# Mutating a helical minibinder against a Hymenobacter STAS/SEC14 domain protein

The starting design is a 72-residue helical minibinder that rests its second and third helices against a STAS/SEC14 domain-containing protein from Hymenobacter.

Target sequence: MTTATPRLYFKNALGCLYGHPDGYALIRFNAGTPKPAELQALFTQVRRLLELNRWHRFLTDQRLLAPCTPAEVAWIVTHWRDTAAEHPDGLYGAVVMSHNVFTRLVMGQIVQEANVGSMHFRRFETEAEATAWIEHVG

Starting binder sequence: SRTFRIFLKLNKKQKIAMIQSLHRRLQKLLAIYFKIQKGEIPAKGTYPKLLKEFTALDNDYEEVVEQFKREQ

The two are predicted to dock like this:
């Protein structure tokens, strides 16, 4: 019996980006302090993978992610607003929340500021909950 | 919480202003966090207080944001 698995699309020090066989992008963040260039490269590739496959859903596993700087927060909000503009019928992002209280709160701000227009972020305590949502939202 | 009870009594414009105020508190605490990480201020005595303030803010923020979402 063969079970389809996510296919690695891009990888850097910040994390791994996969194409999931159920039609969404999957991002798994590594532990460690993000660098601006690594963050921007990874997020740009998420935008491109979604465009390439005409996907409108992504899941980010932030359990190990360290907090972003204020400048990085601003960049991320703009990035998702710009990306969502390319998805007028909806762009859906599930977030598996970090156990790091600083990262969790920073992501709360990002979600609040980016959840405008066609951008639909939701945060979840577990990967199972996030997966269930992302697989049924589209 | 006291923050959440105040939030419930606000109109929509005031609720948005409260959320923005919580974001400003977050940004101030985050700035201190990065100064500690860079070694610009000592961690001893500062980090435990910072962690306590982040935890309190996180609890308030989650209640407020979830309620605001339900009202939309």
């Amino acid at each position: 019996m063969t079970t389809a698995t996510p296919r690695l699309y891009f990888k850097n020090a910040l994390g791994c980006l996969y194409g999931h066989p159920d039609g969404y992008a999957l991002i798994r963040f590594n532990a460690g302090t993000p660098k601006p260039a690594e963050l921007q490269a990874l997020f740009t590739q998420v935008r491109r993978l979604l465009e390439l496959n005409r996907w409108h859903r992504f899941l980010t596993d932030q359990r190990l992610l360290a907090p972003c700087t204020p400048a990085e927060v601003a960049w991320i909000v703009t990035h998702w607003r710009d990306t969502a503009a390319e998805h007028p019928d909806g762009l859906y992002g599930a977030v598996v929340m970090s156990h790091n209280v600083f990262t969790r709160l920073v992501m709360g701000q990002i979600v609040q500021e980016a959840n405008v227009g066609s951008m639909h972020f939701r945060r979840f305590e577990t990967e199972a909950e996030a997966t269930a949502w992302i697989e049924h939202v589209g | 919480s006291r923050t959440f009870r105040i939030f419930l009594k606000l109109n929509k414009k005031q609720k948005i202003a409260m959320i923005q105020s919580l974001h400003r508190r977050l940004q101030k605490l985050l700035a201190i966090y990065f100064k500690i990480q860079k070694g610009e201020i000592p961690a001893k005595g500062t980090y435990p207080k910072l962690l306590k303030e982040f935890t309190a803010l996180d609890n308030d923020y989650e209640e407020v944001v979830e309620q605001f979402k339900r009202e939309q």

All structures here are modelled, and every reported effect on binding comes from computation, with no experiment behind it.

The site is a target helix bearing Val101, Phe102, Leu105 and Val106, together with a nearby loop running from Pro67 to Pro70. The binder's Tyr33, Tyr47, Leu50, Leu51 and Phe54 gather around the target's Phe102, while its Leu26, Phe54, Leu57, Asp58 and Tyr61 lie against the target's Leu105. Binder Phe34 meets the loop. Binder Gln27 hydrogen bonds to target Gln109, and binder Asp58 and Glu62 form salt bridges with target Arg104 and Arg123, respectively.

Each mutant is made from, and compared with, the baseline, meaning the best design so far. Mutated positions always belong to the binder.

## 1. Proline in place of Ala56

Ala56, in helix 3, has no lasting contact with the target. Model output for proline here shows greatly improved binding, and the mutant becomes the baseline.

Pro56 does not touch the target either, but the interface shifts. Binder Leu30 gains target Phe102 and binder Phe54 gains target Val101, while binder Lys69 comes near the like-charged target Arg123. Contacts with target Gln109 fall away, including the hydrogen bond from Gln27. Proline tends to bend helices, so it may reseat helix 3 on the hydrophobic patch.

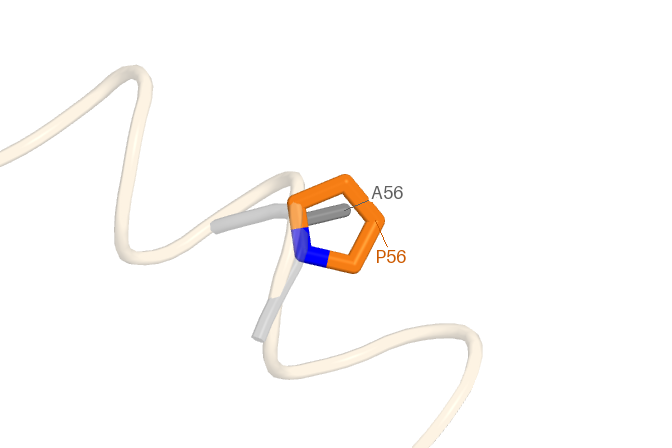
Proline in place of Ala56, with the old binder laid onto the new pose and no target residue near enough to draw; close-ups show old side chains in gray, new ones in orange and target residues in blue. Dashes in these pictures mark polar contacts in a single prediction; a bond that most other predictions lack is treated as absent in the text.

## 2. Leucine in place of Gln27

Gln27, in helix 2, now only grazes the target's Leu105 and Gln109. Predicted affinity following the change to leucine turns out about the same, so the baseline stands.

Leucine brushes the same residues just as lightly. The position probably lies too far out for a greasier side chain to bury much surface.

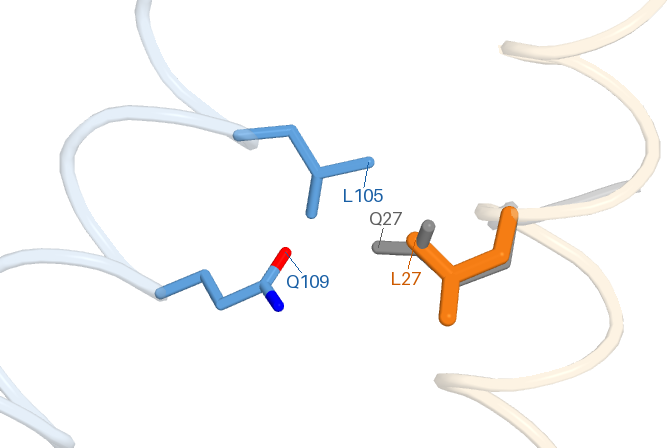
Leucine in place of Gln27, beside target Leu105 and Gln109.

## 3. Leucine in place of Phe54

Phe54, in helix 3, sits against the target's Val101, Phe102 and Leu105. Leucine in its place leaves a much weaker binder in the prediction and is not kept.

The mutant cannot be placed reliably on the target. Leucine is hydrophobic too, so the loss suggests that the size and flat face of the ring matter for spanning this patch.

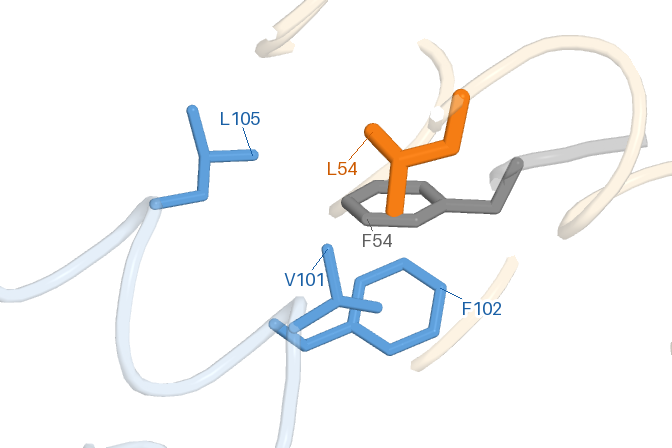
Leucine in place of Phe54, with target Val101, Phe102 and Leu105.

## 4. Phenylalanine in place of Gln27, tryptophan in place of Phe54

Gln27 skims target Leu105 and Gln109, and Phe54 covers target Val101, Phe102 and Leu105. For the variant with phenylalanine at 27 and tryptophan at 54, the modelled interface binds far worse, and both mutations are dropped.

No dependable bound structure emerges. Tryptophan may fit the patch less well than phenylalanine, but the new ring at 27 could share the blame.

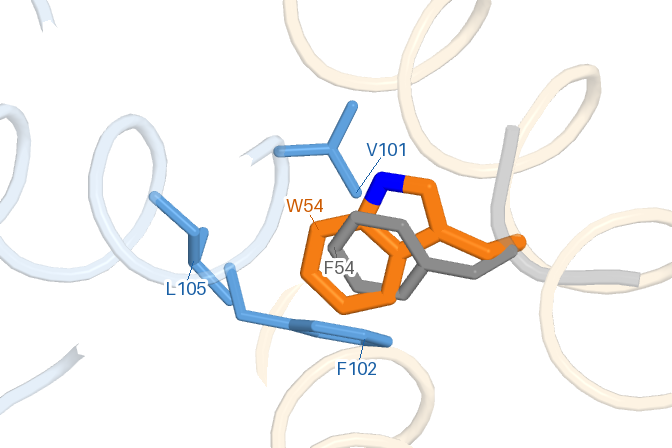
Tryptophan in place of Phe54, with target Val101, Phe102 and Leu105.

## 5. Methionine in place of Phe34, leucine in place of Tyr61

Phe34, in helix 2, rests on the target's Pro67, Cys68 and Thr69, and Tyr61, in helix 3, lightly touches target Leu105. Model output for methionine at 34 with leucine at 61 shows severely impaired binding. The baseline is unchanged.

The mutant's placement is uncertain. Aromatic rings often stack well on proline, so losing Phe34 may loosen the hold on the loop, though this pair cannot separate the two mutations.

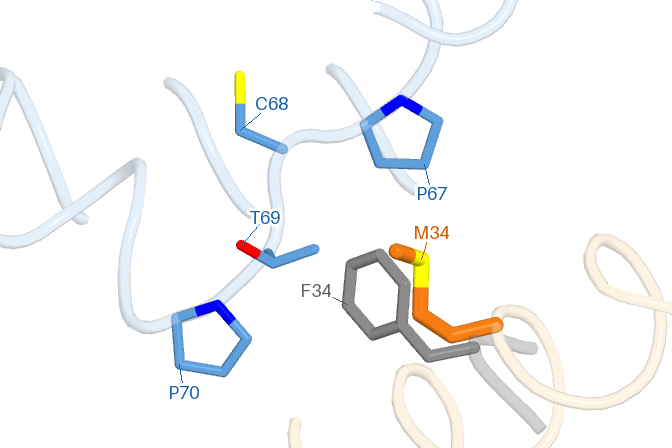
Methionine in place of Phe34, with target Pro67, Cys68, Thr69 and Pro70.

## 6. Phenylalanine in place of Lys69

The binder's Lys69, late in helix 3, holds its positive charge near the target's Arg123. Computed affinity with phenylalanine here turns out far lower, and lysine stays.

Phe69 makes no lasting target contact. Removing a repulsive pairing would ordinarily help, so the contacts do not explain this result.

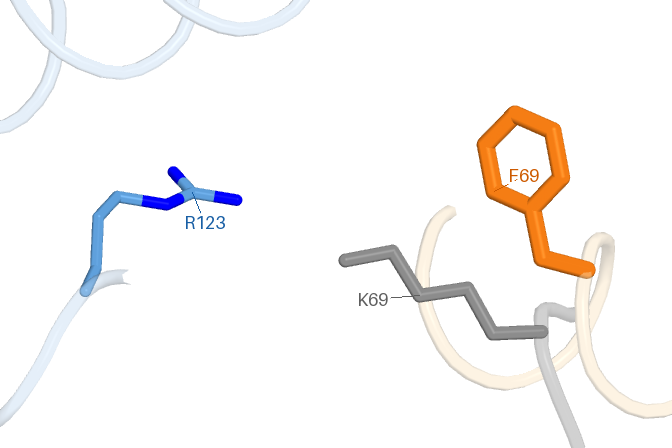
Phenylalanine in place of Lys69, with target Arg123.

## 7. Glutamine in place of Leu22, alanine in place of Pro56

Neither Leu22, in helix 2, nor Pro56 keeps in contact with the target. Glutamine at 22 with alanine at 56 leaves a far weaker predicted binder, and neither is adopted.

The model finds no trustworthy way to seat the mutant. Undoing the proline presumably gives up the gain of mutant 1, and polar glutamine may also disturb packing between the binder's own helices.

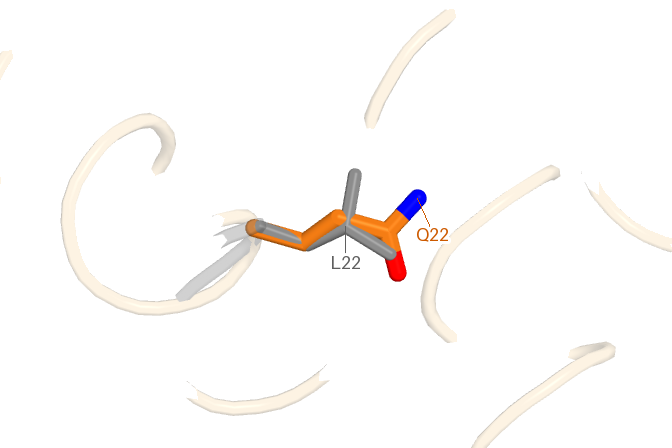
Glutamine in place of Leu22, with the mutant laid onto the baseline pose and no target residue near enough to draw.

## 8. Tyrosine in place of Phe4, tyrosine in place of Asp58

Phe4, in helix 1, is off the interface. Asp58, in helix 3, by now makes only glancing contact with target Leu105. For the double tyrosine variant, the interface is predicted to bind better, and it becomes the baseline.

Tyr4 stays clear of the target, whereas Tyr58 lies against target Val101, Arg104 and Leu105. The binder's Glu62 and Glu66 also gain salt bridges to target Arg123. A ring can cover both hydrophobic residues and the arginine's long side chain, which makes Tyr58 the likelier contributor, although the two mutations arrive together.

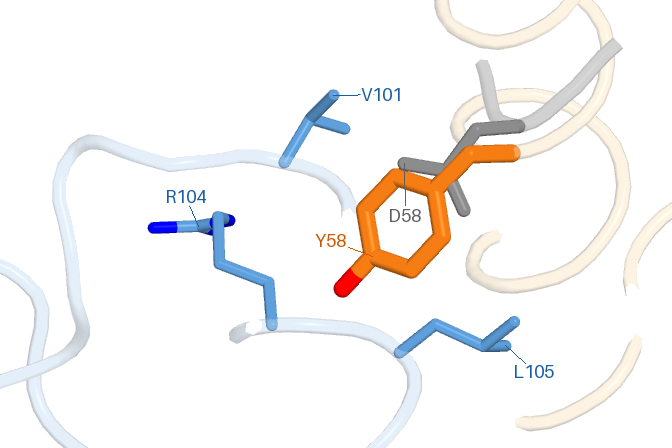
Tyrosine in place of Asp58, with target Val101, Arg104 and Leu105.

## 9. Aspartate in place of Tyr58

This mutant restores aspartate where Tyr58 meets target Val101, Arg104 and Leu105, while keeping Tyr4. Model output for the reversal shows impaired binding, so Tyr58 remains.

Aspartate only skims Leu105, and both salt bridges to target Arg123 disappear. This isolates a contribution from Tyr58: broad packing appears to serve better here than a short acid, even beside an arginine.

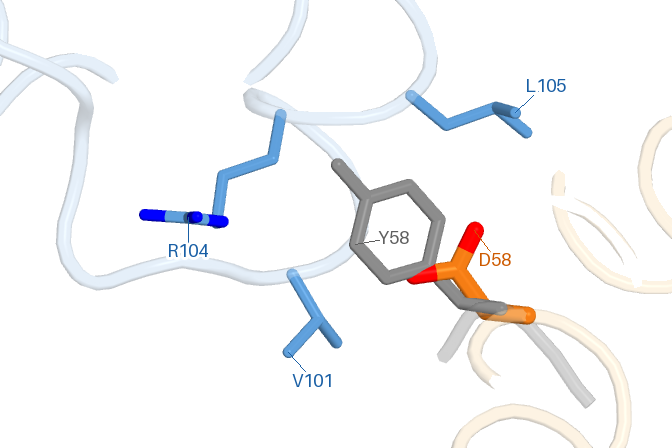
Aspartate in place of Tyr58, with target Val101, Arg104 and Leu105.

## 10. Glycine in place of Leu30, isoleucine in place of Leu50

Leu30 and Leu50 press on the target's Phe102 from helices 2 and 3. Predicted affinity following glycine at 30 and isoleucine at 50 turns out far lower, and the pair is discarded.

The mutant has no reliable binding position. Glycine removes a side chain and tends to destabilize helices, while isoleucine branches closer to the backbone than leucine. Either could spoil the pocket around Phe102.

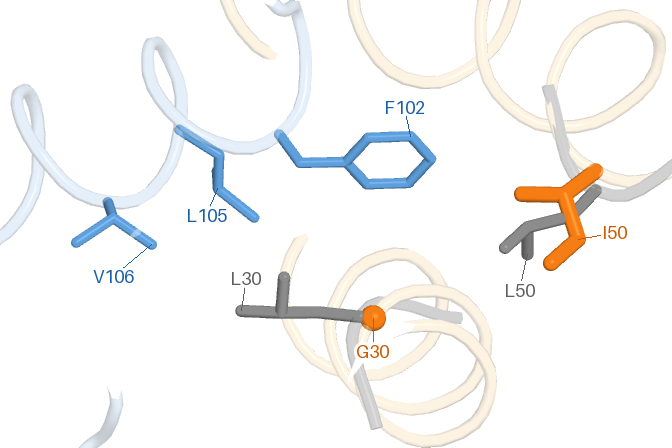
Glycine in place of Leu30 and isoleucine in place of Leu50, laid onto the baseline pose, with target Phe102, Leu105 and Val106.

## 11. Alanine in place of Glu62

Glu62, in helix 3, forms a salt bridge with target Arg123. Alanine leaves an about equally good binder in the model, and the baseline keeps its glutamate.

Ala62 has no lasting target contact, so this bridge seems dispensable. Salt bridges at an interface's edge compete with water, and the binder's Glu66 may be partner enough for the arginine.

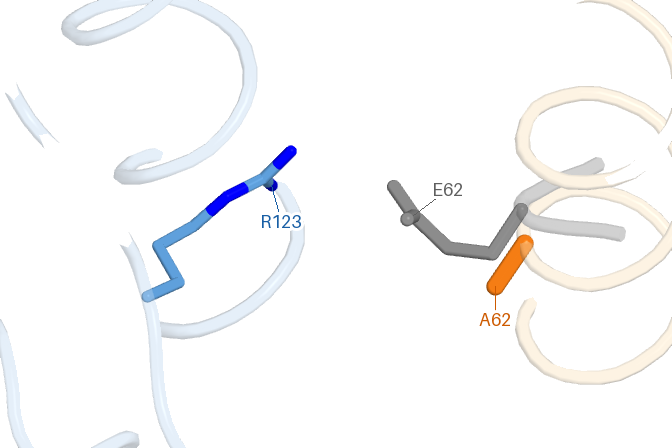
Alanine in place of Glu62, with target Arg123.

## 12. Tyrosine in place of Gln27, aspartate in place of Tyr58

Gln27 brushes target Leu105 and Gln109, while Tyr58 covers target Val101, Arg104 and Leu105. For the variant with tyrosine at 27 and aspartate at 58, the computed interface binds worse, and the baseline holds.

Tyr27 does settle against Leu105, but Asp58 hardly reaches it, and the bridges to target Arg123 are lost again. The outcome resembles mutant 9, suggesting that a ring at 27 cannot stand in for the one at 58.

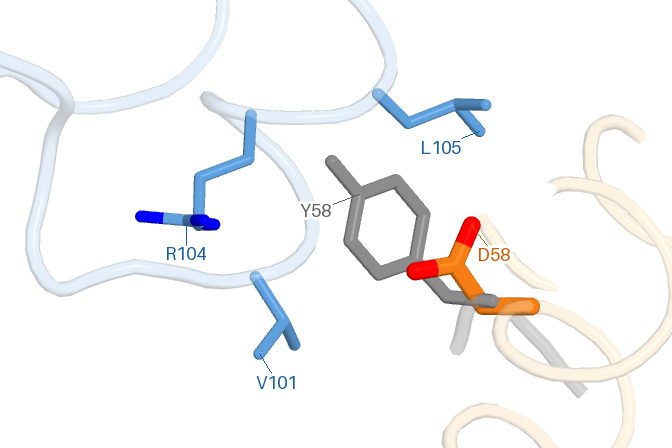
Aspartate in place of Tyr58, with target Val101, Arg104 and Leu105.

## 13. Glutamate in place of Gln67

The binder's Gln67, in helix 3, does not engage the target. Model output for glutamate here shows essentially unaltered binding, and the mutation is not carried forward.

Glu67 finds no target partner either, which probably explains why the added charge matters so little.

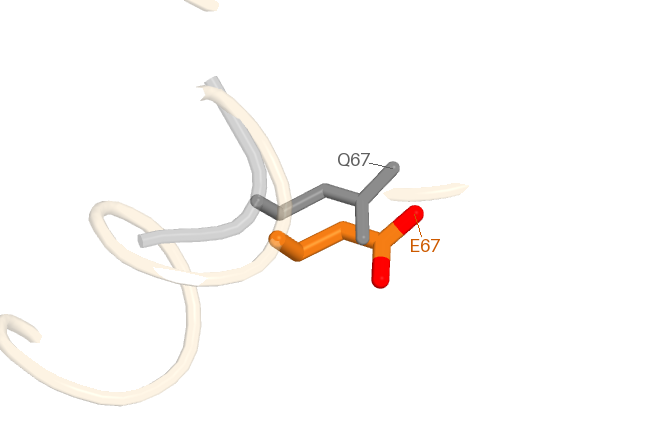
Glutamate in place of Gln67, with no target residue near enough to draw.

## 14. Asparagine in place of Lys38, phenylalanine in place of Tyr47

Lys38, in helix 2, is off the interface, and Tyr47, in helix 3, touches target Phe102. Predicted affinity following asparagine at 38 and phenylalanine at 47 turns out about unchanged. The baseline stays.

Asn38 remains away from the target, Phe47 keeps the contact with Phe102, and binder Leu30 picks up target Val106. The ring at 47 appears to suffice without its hydroxyl.

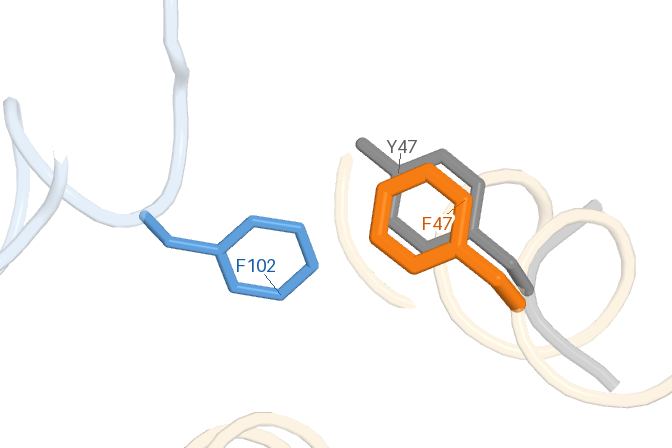
Phenylalanine in place of Tyr47, with target Phe102.

## 15. Alanine in place of Leu50, tryptophan in place of Phe54

Leu50 and Phe54 both contact target Phe102, and Phe54 also reaches target Val101 and Leu105. Alanine at 50 with tryptophan at 54 leaves a much weaker predicted binder, so neither is kept.

Trp54 touches the same residues as phenylalanine did, but Ala50 no longer reaches the target, and binder Tyr61 loses target Leu105. A gap beside Phe102, a poorly fitting larger ring, or both could be responsible.

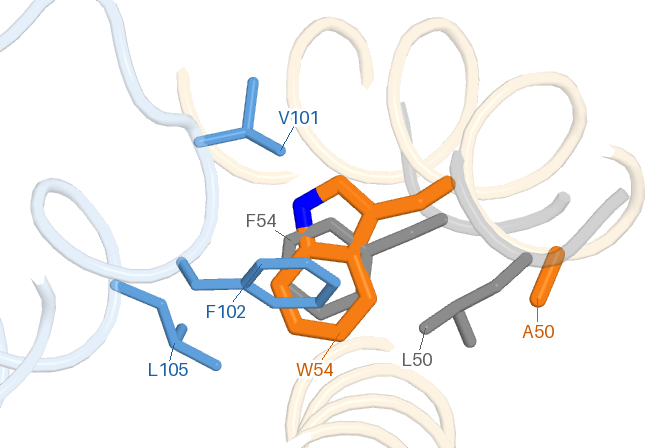
Tryptophan in place of Phe54 and alanine in place of Leu50, with target Val101, Phe102 and Leu105.

## 16. Methionine in place of Phe34, glutamate in place of Phe54

Phe34 lies on the target's Pro67, Cys68 and Thr69, and Phe54 on its Val101, Phe102 and Leu105. For the variant with methionine at 34 and glutamate at 54, the modelled interface binds far worse, and the baseline is retained.

Met34 loses target Cys68 and Glu54 loses target Leu105. The binder's Tyr47 leaves target Phe102, and the bridges to target Arg123 break. New contacts do not compensate: binder Leu29 meets target Phe102, Leu30 meets target Pro67, and Tyr33 hydrogen bonds to target Asn100. Setting a charge against Val101 and Phe102 is probably costly, though methionine may contribute too.

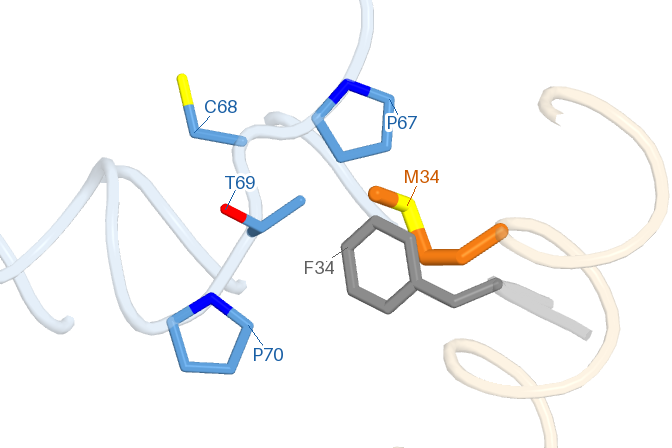
Methionine in place of Phe34, with target Pro67, Cys68, Thr69 and Pro70.

## The final design and what this target wants

The best design is mutant 8, which carries Tyr4, Pro56 and Tyr58. It is predicted to bind far better than the start, with a confidently modelled interface.

Final binder sequence: SRTYRIFLKLNKKQKIAMIQSLHRRLQKLLAIYFKIQKGEIPAKGTYPKLLKEFTPLYNDYEEVVEQFKREQ

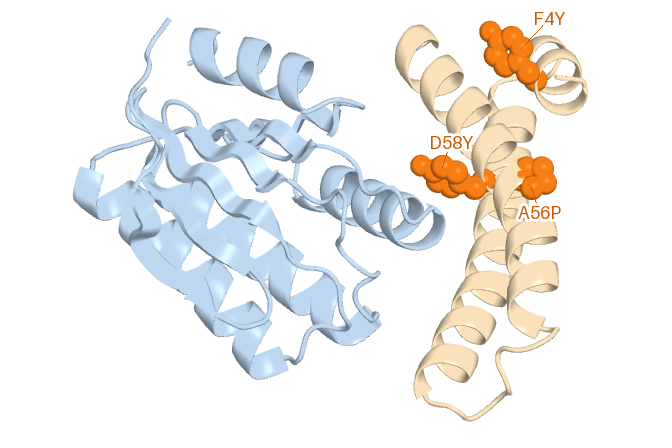
The final complex, with the target in pale blue, the binder in pale orange and the side chains that differ from the start as orange spheres.

The predictions favor close hydrophobic packing on the target's Val101, Phe102 and Leu105. The binder supplies phenylalanine at 54 to span that patch and tyrosine at 58 to extend it over target Arg104. Leucines at 30, 50 and 51 surround Phe102 along with rings at 33 and 47, where position 47 accepts tyrosine or phenylalanine. Binder Leu26 and Tyr61 flank Leu105, and Tyr33 and Phe34 meet the loop at target Pro67. Proline at 56 is favored without touching the target, probably through the shape it gives helix 3. Binder positions 27, 62 and 67 tolerate the single mutations tried, and no benefit is shown for Tyr4 alone.

The predictions argue against leucine at 54, aspartate at 58 and, for reasons the contacts do not reveal, phenylalanine at 69. Tryptophan or glutamate at 54, methionine at 34 and smaller side chains at 30 or 50 also look unfavorable, although each appears only alongside another mutation. Overall, the models reward well-fitted rings and leucines on the hydrophobic patch more than an extra salt bridge at its edge.